Reshaping an antibody against an Xcc1710-like protein

The target was an Xcc1710-like domain-containing protein from Gammaproteobacteria, and its sequence here may represent a single domain. The binder was an antibody Fv with a heavy chain (HC) and a light chain (LC), each numbered sequentially from its first residue.

Target sequence: MKFSADLIDSPYLITAYEAGRIRLGEETLEHNLLLMPERLREPWPVQAIGELTPEMLEQFIAHRPDVVLFGTGAQQQFPPPALFAPLMKAGIGHEVMSTAAACRTYNILMGEGRPVLAALIL

Starting antibody: VH: EVQLVESGGGVVQPGRSLRLSCAASGFTLSYLETHWVRQAPGKGPEWVAVIIYQIGLTHSADSVKGRFTISRDNSFNTLYLQMNSLGPEDTAVYYCAREDQPTDSDDDGSDEYFWGQGTLVTVSS VL: QSVLTQPPSVSGAPGQRVTISCTGSSSNIGASDEVHWYQQLPGRAPKLLIFDNNKRPSGVPDRFSGSKSGTSASLAITGLQTEDEAYYYCQSNPLDLDDEVFGGGTKVTVL

Here is the predicted structure of the unmutated complex.
Amino acid sequence: MKFSADLIDSPYLITAYEAGRIRLGEETLEHNLLLMPERLREPWPVQAIGELTPEMLEQFIAHRPDVVLFGTGAQQQFPPPALFAPLMKAGIGHEVMSTAAACRTYNILMGEGRPVLAALIL
Amino acid sequence: EVQLVESGGGVVQPGRSLRLSCAASGFTLSYLETHWVRQAPGKGPEWVAVIIYQIGLTHSADSVKGRFTISRDNSFNTLYLQMNSLGPEDTAVYYCAREDQPTDSDDDGSDEYFWGQGTLVTVSS
Amino acid sequence: QSVLTQPPSVSGAPGQRVTISCTGSSSNIGASDEVHWYQQLPGRAPKLLIFDNNKRPSGVPDRFSGSKSGTSASLAITGLQTEDEAYYYCQSNPLDLDDEVFGGGTKVTVL
């Protein structure tokens, strides 16, 4: 899929990723990130997937995503399924993947106009 | 043992439809991304479509968008490719492929990055 | 039509070193560390040779190596053997294009 000219210039488009570093549009960031097209672009003070609690995930519900992508770093790391209970109760999809895969999936969903929230550990 | 076995190929006339199947064993399709990739005679591989993880997000190459549909039946652990409006440019060997990131439990990549044996589709008038 | 550019052929005598280039762009090879290489023997499906730029799966000899610099990647084969005669394809996973892109392939001929 080719991105439109308006999407290509967006500060919400992921244009590069490597361990510890992500580029959004033309800006390079070196902190973990909560990202949602046109809605959310914030530092995420979480260092590992194991730090997450269901209460922390409840805060994502206010942003009204239809899916949350968890980028867990270089390797896909599955937390206990009970962590995701708040998202499941709210009817919000979730996926756990490596951060590289999360970047690709986020851009696809952004290009389709879907309200995706990416929670990325770099 | 991880296996992917494609079937459903054959010779069809232009404008017709065909459905390919890929039976997966040794892993669960819904926890990974799986793909259809095709290779025309004498050419390099060309990605066709992907279905991703439990939510079943799909995405297709521009060359087949609107004509080909990837899908999955989790009960039978089987991947499908519905191909409509076939033309001569669709003649290829079609592979299903598992191309995902290594996990903590298996780090050598060989199980995450492999292809089935392929099934030949020939579109001929 | 291949998004990644590879030379159509390279050749070498047994025991020599050959390299295969794979040229992409900032939107694919330059965007992430996910270049893969496949070996395809005649009549067979492609088989993974190198993943994530430079990692070898079990069973792949260490005379095969990969590297990436900027928007290009390279596969090197040292100690070339007659069984290395095959087609070799690079793959990248871009962030702003289709999910996977491939090179057109390089035929390695052993003289």

The target's site centered on a helix running from Ala100 to Glu112, which presented the positively charged Arg104 and the hydrophobic Ile108 and Leu109. Around it lay strands bearing Thr15 to Glu18, Val67, and His94 to Met97, and a loop containing Gln75 and Gln76. Every structure and outcome below was computed, and none was confirmed by experiment.

Each mutant was built on the baseline, meaning the best design up to that point, and compared with it. Swaps came in pairs, so an outcome belonged to both together.

Following HC p.Asp107Leu and LC p.Asp96Ser, the complex showed impaired binding in the prediction. HC Asp107, in CDR-H3, had hydrogen-bonded to the target's Gln75, which a leucine side chain cannot do. LC Asp96, in CDR-L3, had rested against the target's Phe3. Neither replacement kept a stable contact, and the target's Arg104 also lost its salt bridge to LC Glu34 and its packing with LC Asn93. The baseline stood.

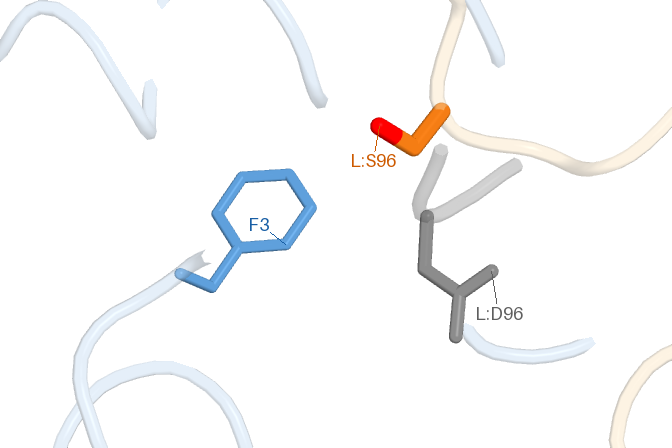
LC p.Asp96Ser near the target's Phe3, with the old side chain in gray, the new one in orange and target residues in blue. The close-ups each come from a single predicted structure, whose polar contacts are dashed; some don't hold up in repeat predictions, and the text doesn't count them.

HC p.Tyr31Asn with LC p.Glu34Gln was a probable impairment, by the model's estimate. In CDR-H1, Asn31 formed a backbone hydrogen bond to the target's Gln76, which tyrosine had only grazed. In CDR-L1, however, Gln34 kept glutamate's shape without its charge, and the salt bridge to the target's Arg104 vanished. That plausibly outweighed the gain, especially as LC Ala31 also lost its backbone bond to the target's Tyr17. Both swaps were dropped.

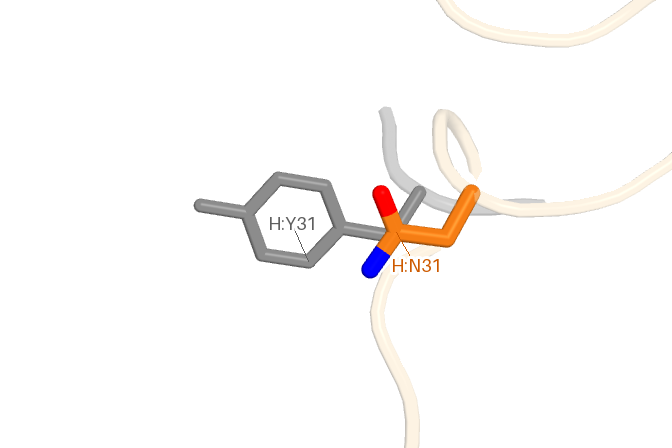
HC p.Tyr31Asn, with no target residue close enough to be drawn.

For HC p.Leu57His with LC p.Ala31Phe, the predicted call was reduced binding. In CDR-H2, His57 exchanged leucine's hydrophobic contact with the target's Leu109 for packing and a hydrogen bond with Glu112. LC Phe31 lay against the target's Ala16 and Glu18 but lacked alanine's backbone bond to Tyr17. New contacts appeared elsewhere, yet LC Glu34 and Asn93 again let go of the target's Arg104, suggesting that the additions did not make up for the losses. The baseline was unchanged.

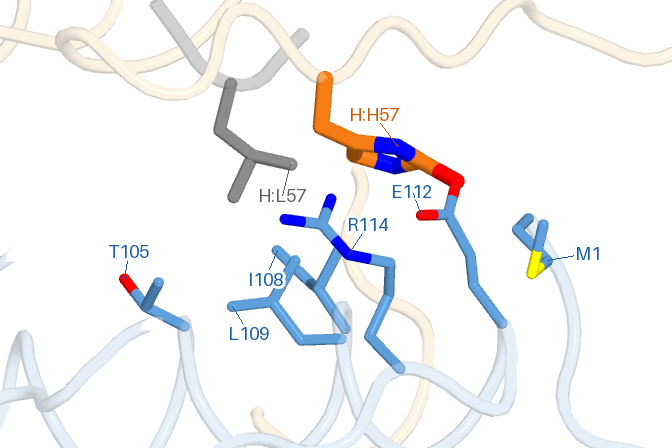
HC p.Leu57His among the target's Met1, Thr105, Ile108, Leu109, Glu112 and Arg114.

I'd call LC p.Ser32Asp with LC p.Asp96Asn a heavy loser for predicted binding. Ser32 had brushed the target's Tyr17, and Asp96 had packed on its Phe3. The mutant could not be placed reliably on the target, so there were no new contacts to read. An extra negative charge beside LC Asp33, already close to the target's Glu18, may have been unwelcome. The pair was discarded.

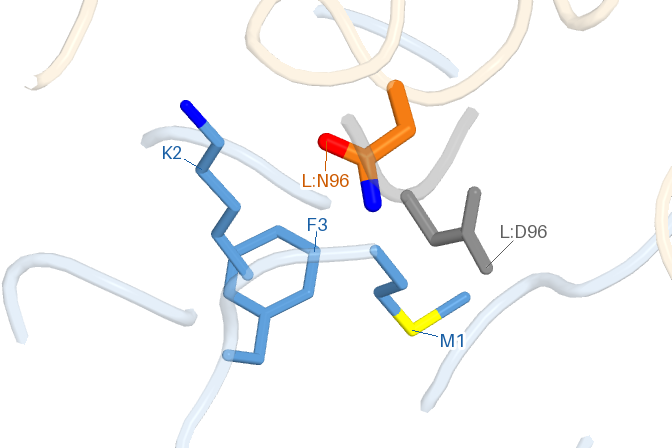
LC p.Asp96Asn beside the target's Met1, Lys2 and Phe3.

The mutant with HC p.Asp104Ser and LC p.Asp33Lys was a weaker predicted binder than the baseline. HC position 104 only skimmed the target's Gln75 with either side chain. Lys33 turned a like-charge encounter with the target's Glu18 into a salt bridge, normally an attractive trade. But LC Glu34 and Asn93 lost their hold on the target's Arg104, and HC Ile55 left its Val67. The local repair apparently came at a greater cost elsewhere, and neither swap was kept.

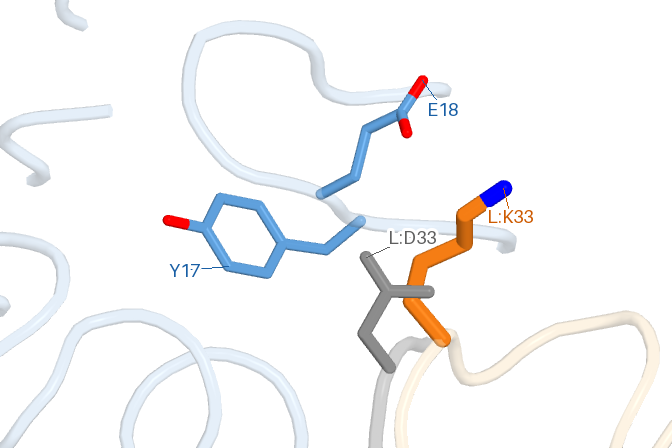
LC p.Asp33Lys with the target's Tyr17 and Glu18.

Following LC p.Ser32Thr and LC p.Pro94Asp, the modelled complex showed improved binding. Thr32 touched the target's Tyr17 as lightly as serine had, while Asp94 gave up proline's faint contact with Arg104. LC Asp98 moved from the target's Met1 to pack on Asn107 and Ile108, and LC Leu95 and Asp96 lost contact with its Cys103 and Phe3, respectively. Removing proline's rigid ring may have let CDR-L3 settle differently, though the swapped residues' own contacts did not explain the gain. This mutant became the baseline.

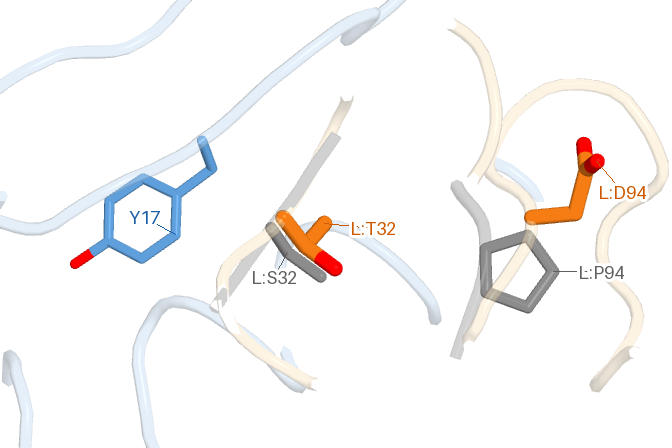
LC p.Ser32Thr and LC p.Pro94Asp, shown with the target's Tyr17.

HC p.Gln101Arg with LC p.Ala31Leu came out of the prediction as a probable severe impairment. Gln101, in CDR-H3, had nestled against the target's Met97, Ser98 and Ala101, hydrogen-bonding to Ser98, while LC Ala31 had paired its backbone with Tyr17. No trustworthy pose emerged for the mutant. Both replacements were bulkier, so crowding was a possible cause, as was bringing a positive charge near the target's Arg104. The baseline held.

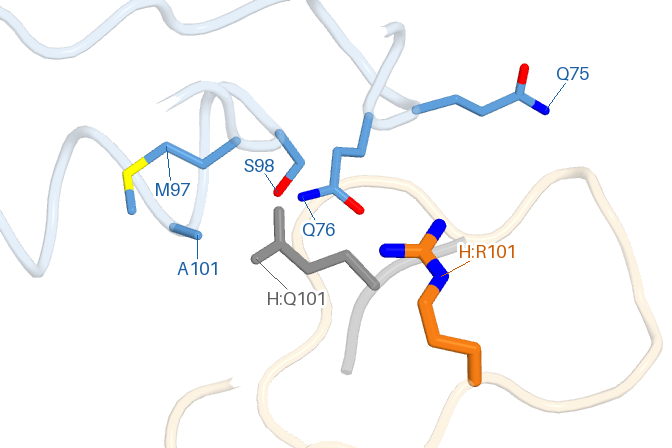
HC p.Gln101Arg overlaid on the baseline pose, with the target's Gln75, Gln76, Met97, Ser98 and Ala101.

For HC p.Ile55Pro with LC p.Asp96Ser, the predicted call was sharply reduced binding. Ile55, in CDR-H2, had packed on the target's Val67 and Glu95 and made a backbone hydrogen bond to Glu95, whereas LC Asp96 by then only grazed its Ile8. The mutant found no dependable placement. Proline has no backbone amide hydrogen and restricts a loop's shape, making it the likelier culprit, although the serine had also appeared in an earlier losing pair. Both were set aside.

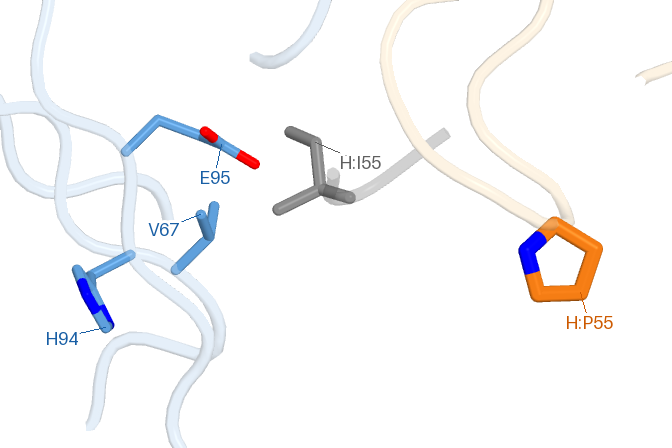
HC p.Ile55Pro overlaid on the baseline pose, with the target's Val67, His94 and Glu95.

I'd call LC p.Asn93Tyr with LC p.Leu95Phe a winner for predicted binding. Tyr93 packed on the target's Arg104 as asparagine had, but offered an aromatic face, which generally suits arginine's flat, charged end. Phe95 retained leucine's packing on the target's Ile14, Thr15 and Ala16 while giving up Arg104 and a backbone bond to Asn107. LC Asp33 gained packing on the target's Glu18 and a bond to its Ala19 backbone, while HC Ile55 left Val67 and LC Asp98 left the helix. The broader rings may have fitted the surface better. Both entered the baseline.

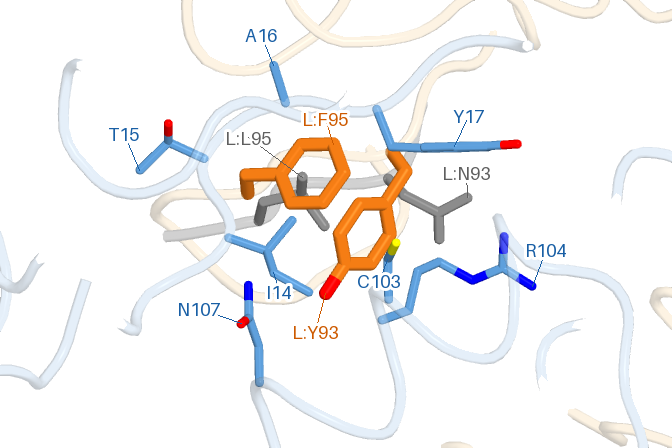
LC p.Leu95Phe and LC p.Asn93Tyr with the target's Ile14 to Tyr17, Cys103, Arg104 and Asn107.

The mutant with HC p.Glu99Tyr and HC p.Ser110Trp was about level with the baseline in predicted binding. Within CDR-H3, Glu99 had been at the edge of contact with the target's Arg104, and Ser110 had no lasting partner. Neither new ring engaged the target, and the loss of some contacts between this loop and the target's Gln75 and Gln76 made little apparent difference. The swaps were not carried forward.

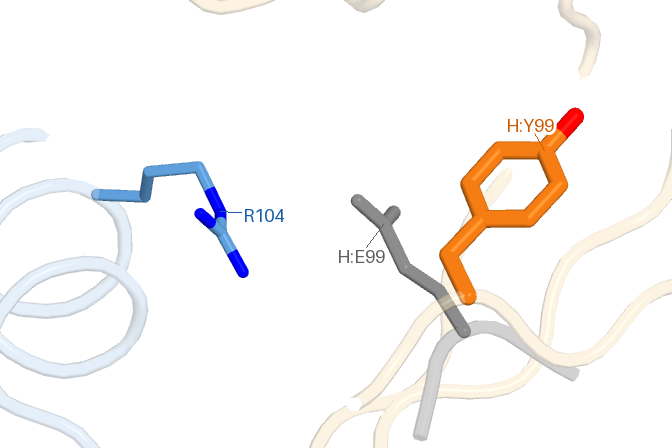
HC p.Glu99Tyr near the target's Arg104.

Following HC p.Tyr31Phe and HC p.Gly109Tyr, the complex showed essentially unchanged binding in the model. Tyr31 had only brushed the target's Gln76, and phenylalanine, lacking the hydroxyl, made no persistent contact. HC position 109 was unengaged before and after. HC Asp104 again lost a backbone bond to the target's Gln75, which seemed dispensable. The baseline remained.

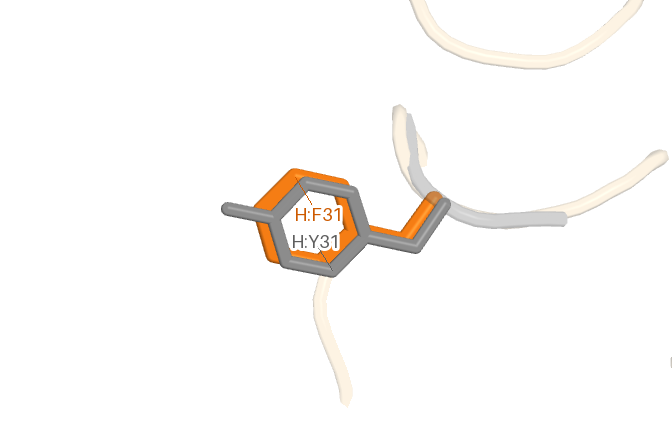
HC p.Tyr31Phe, with no target residue near enough to appear.

HC p.Gln101Ile with LC p.Thr32Met was a probable impairment, as computed. Gln101 had been packing on the target's Gln76 and hydrogen-bonding to Ser98, but the branched, nonpolar isoleucine held on to neither. LC Met32 reached the target's Ala100, while neighboring LC Asp33 lost Glu18 and Ala19. HC Pro102 also lost its backbone bond to the target's Gln76. These disturbances next door to each swap may have driven the decline, and the pair was dropped.

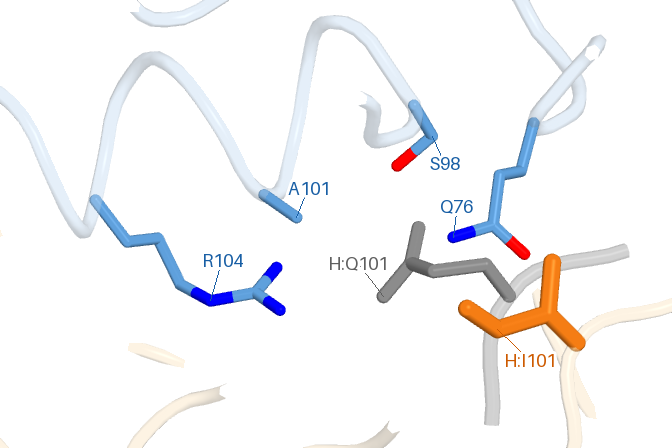
HC p.Gln101Ile with the target's Gln76, Ser98, Ala101 and Arg104.

For HC p.Gln101Asn with HC p.Pro102Lys, the predicted call was enhanced binding. The shorter Asn101 only skimmed the target's Gln76 and gave up the bond to Ser98, so that bond was evidently not essential. Lys102 lost proline's packing on the target's Gln75 but preserved the backbone bond to Gln76. The contacts did not account for the gain, though a more flexible CDR-H3 might have sat more comfortably. This mutant became the baseline.

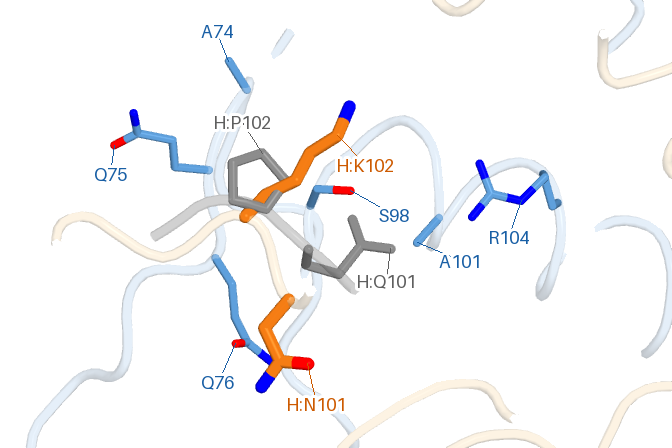
HC p.Pro102Lys and HC p.Gln101Asn with the target's Ala74 to Gln76, Ser98, Ala101 and Arg104.

I'd call HC p.Asp104Glu with LC p.Phe95Asp a loser by a wide margin in predicted binding. HC Asp104 had scarcely touched the target's Gln75, whereas LC Phe95 had covered its Ile14, Thr15 and Ala16. The model gave no convincing pose for the mutant. Burying a small charged group on a patch that had accepted leucine and phenylalanine was the more plausible cause. Neither swap was kept.

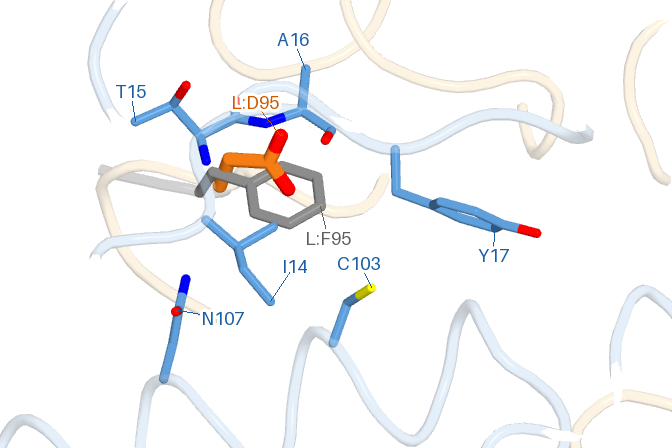
LC p.Phe95Asp overlaid on the baseline pose, with the target's Ile14 to Tyr17, Cys103 and Asn107.

The best design overall therefore carried HC p.Gln101Asn and p.Pro102Lys with LC p.Ser32Thr, p.Asn93Tyr, p.Pro94Asp and p.Leu95Phe. It had a confidently modelled interface and was predicted to bind far better than the starting antibody.

Final antibody: VH: EVQLVESGGGVVQPGRSLRLSCAASGFTLSYLETHWVRQAPGKGPEWVAVIIYQIGLTHSADSVKGRFTISRDNSFNTLYLQMNSLGPEDTAVYYCAREDNKTDSDDDGSDEYFWGQGTLVTVSS VL: QSVLTQPPSVSGAPGQRVTISCTGSSSNIGATDEVHWYQQLPGRAPKLLIFDNNKRPSGVPDRFSGSKSGTSASLAITGLQTEDEAYYYCQSYDFDLDDEVFGGGTKVTVL

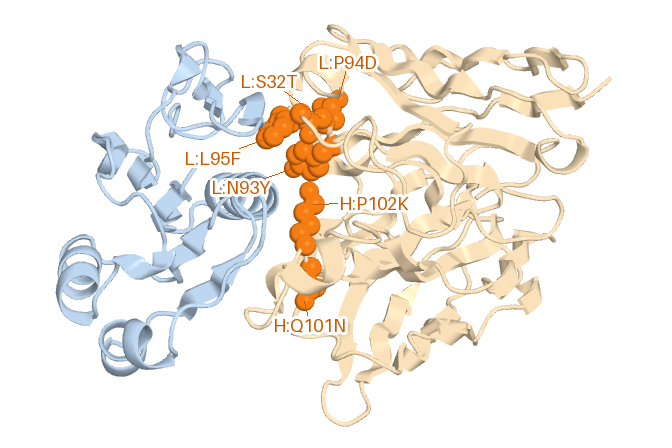
The whole final complex, with the target in pale blue, the antibody in pale orange and side chains that differ from the start as orange spheres.

Above all, the predictions favored surrounding the target's Arg104 with acidic side chains and an aromatic ring. In the final model, HC Glu33, HC Glu99 and LC Glu34 formed salt bridges to it, and LC Tyr93 packed against it. HC Glu99 had seemed replaceable earlier, but every mutant seen to lose the LC Glu34 bridge fared worse.

They also favored a large hydrophobic residue at LC 95 over the target's Ile14 to Ala16. In CDR-H2, HC Tyr53 covered the target's Glu95 and Met97, Ile55 its Val67, and Leu57 and His59 the helix around Ile108. Backbone hydrogen bonds joined HC Gln54 and Ile55 to the target's Glu95, HC Lys102 to its Gln76, and LC Ala31 to its Tyr17, with a small side chain at LC 31 and a modest polar one at HC 101 faring best.

With the caution that no swap was tested alone, the predictions argued against proline at HC 55, an acid at LC 32 or 95, bulk at LC 31, arginine or isoleucine at HC 101, and any new contact gained at the expense of the grip on the target's Arg104.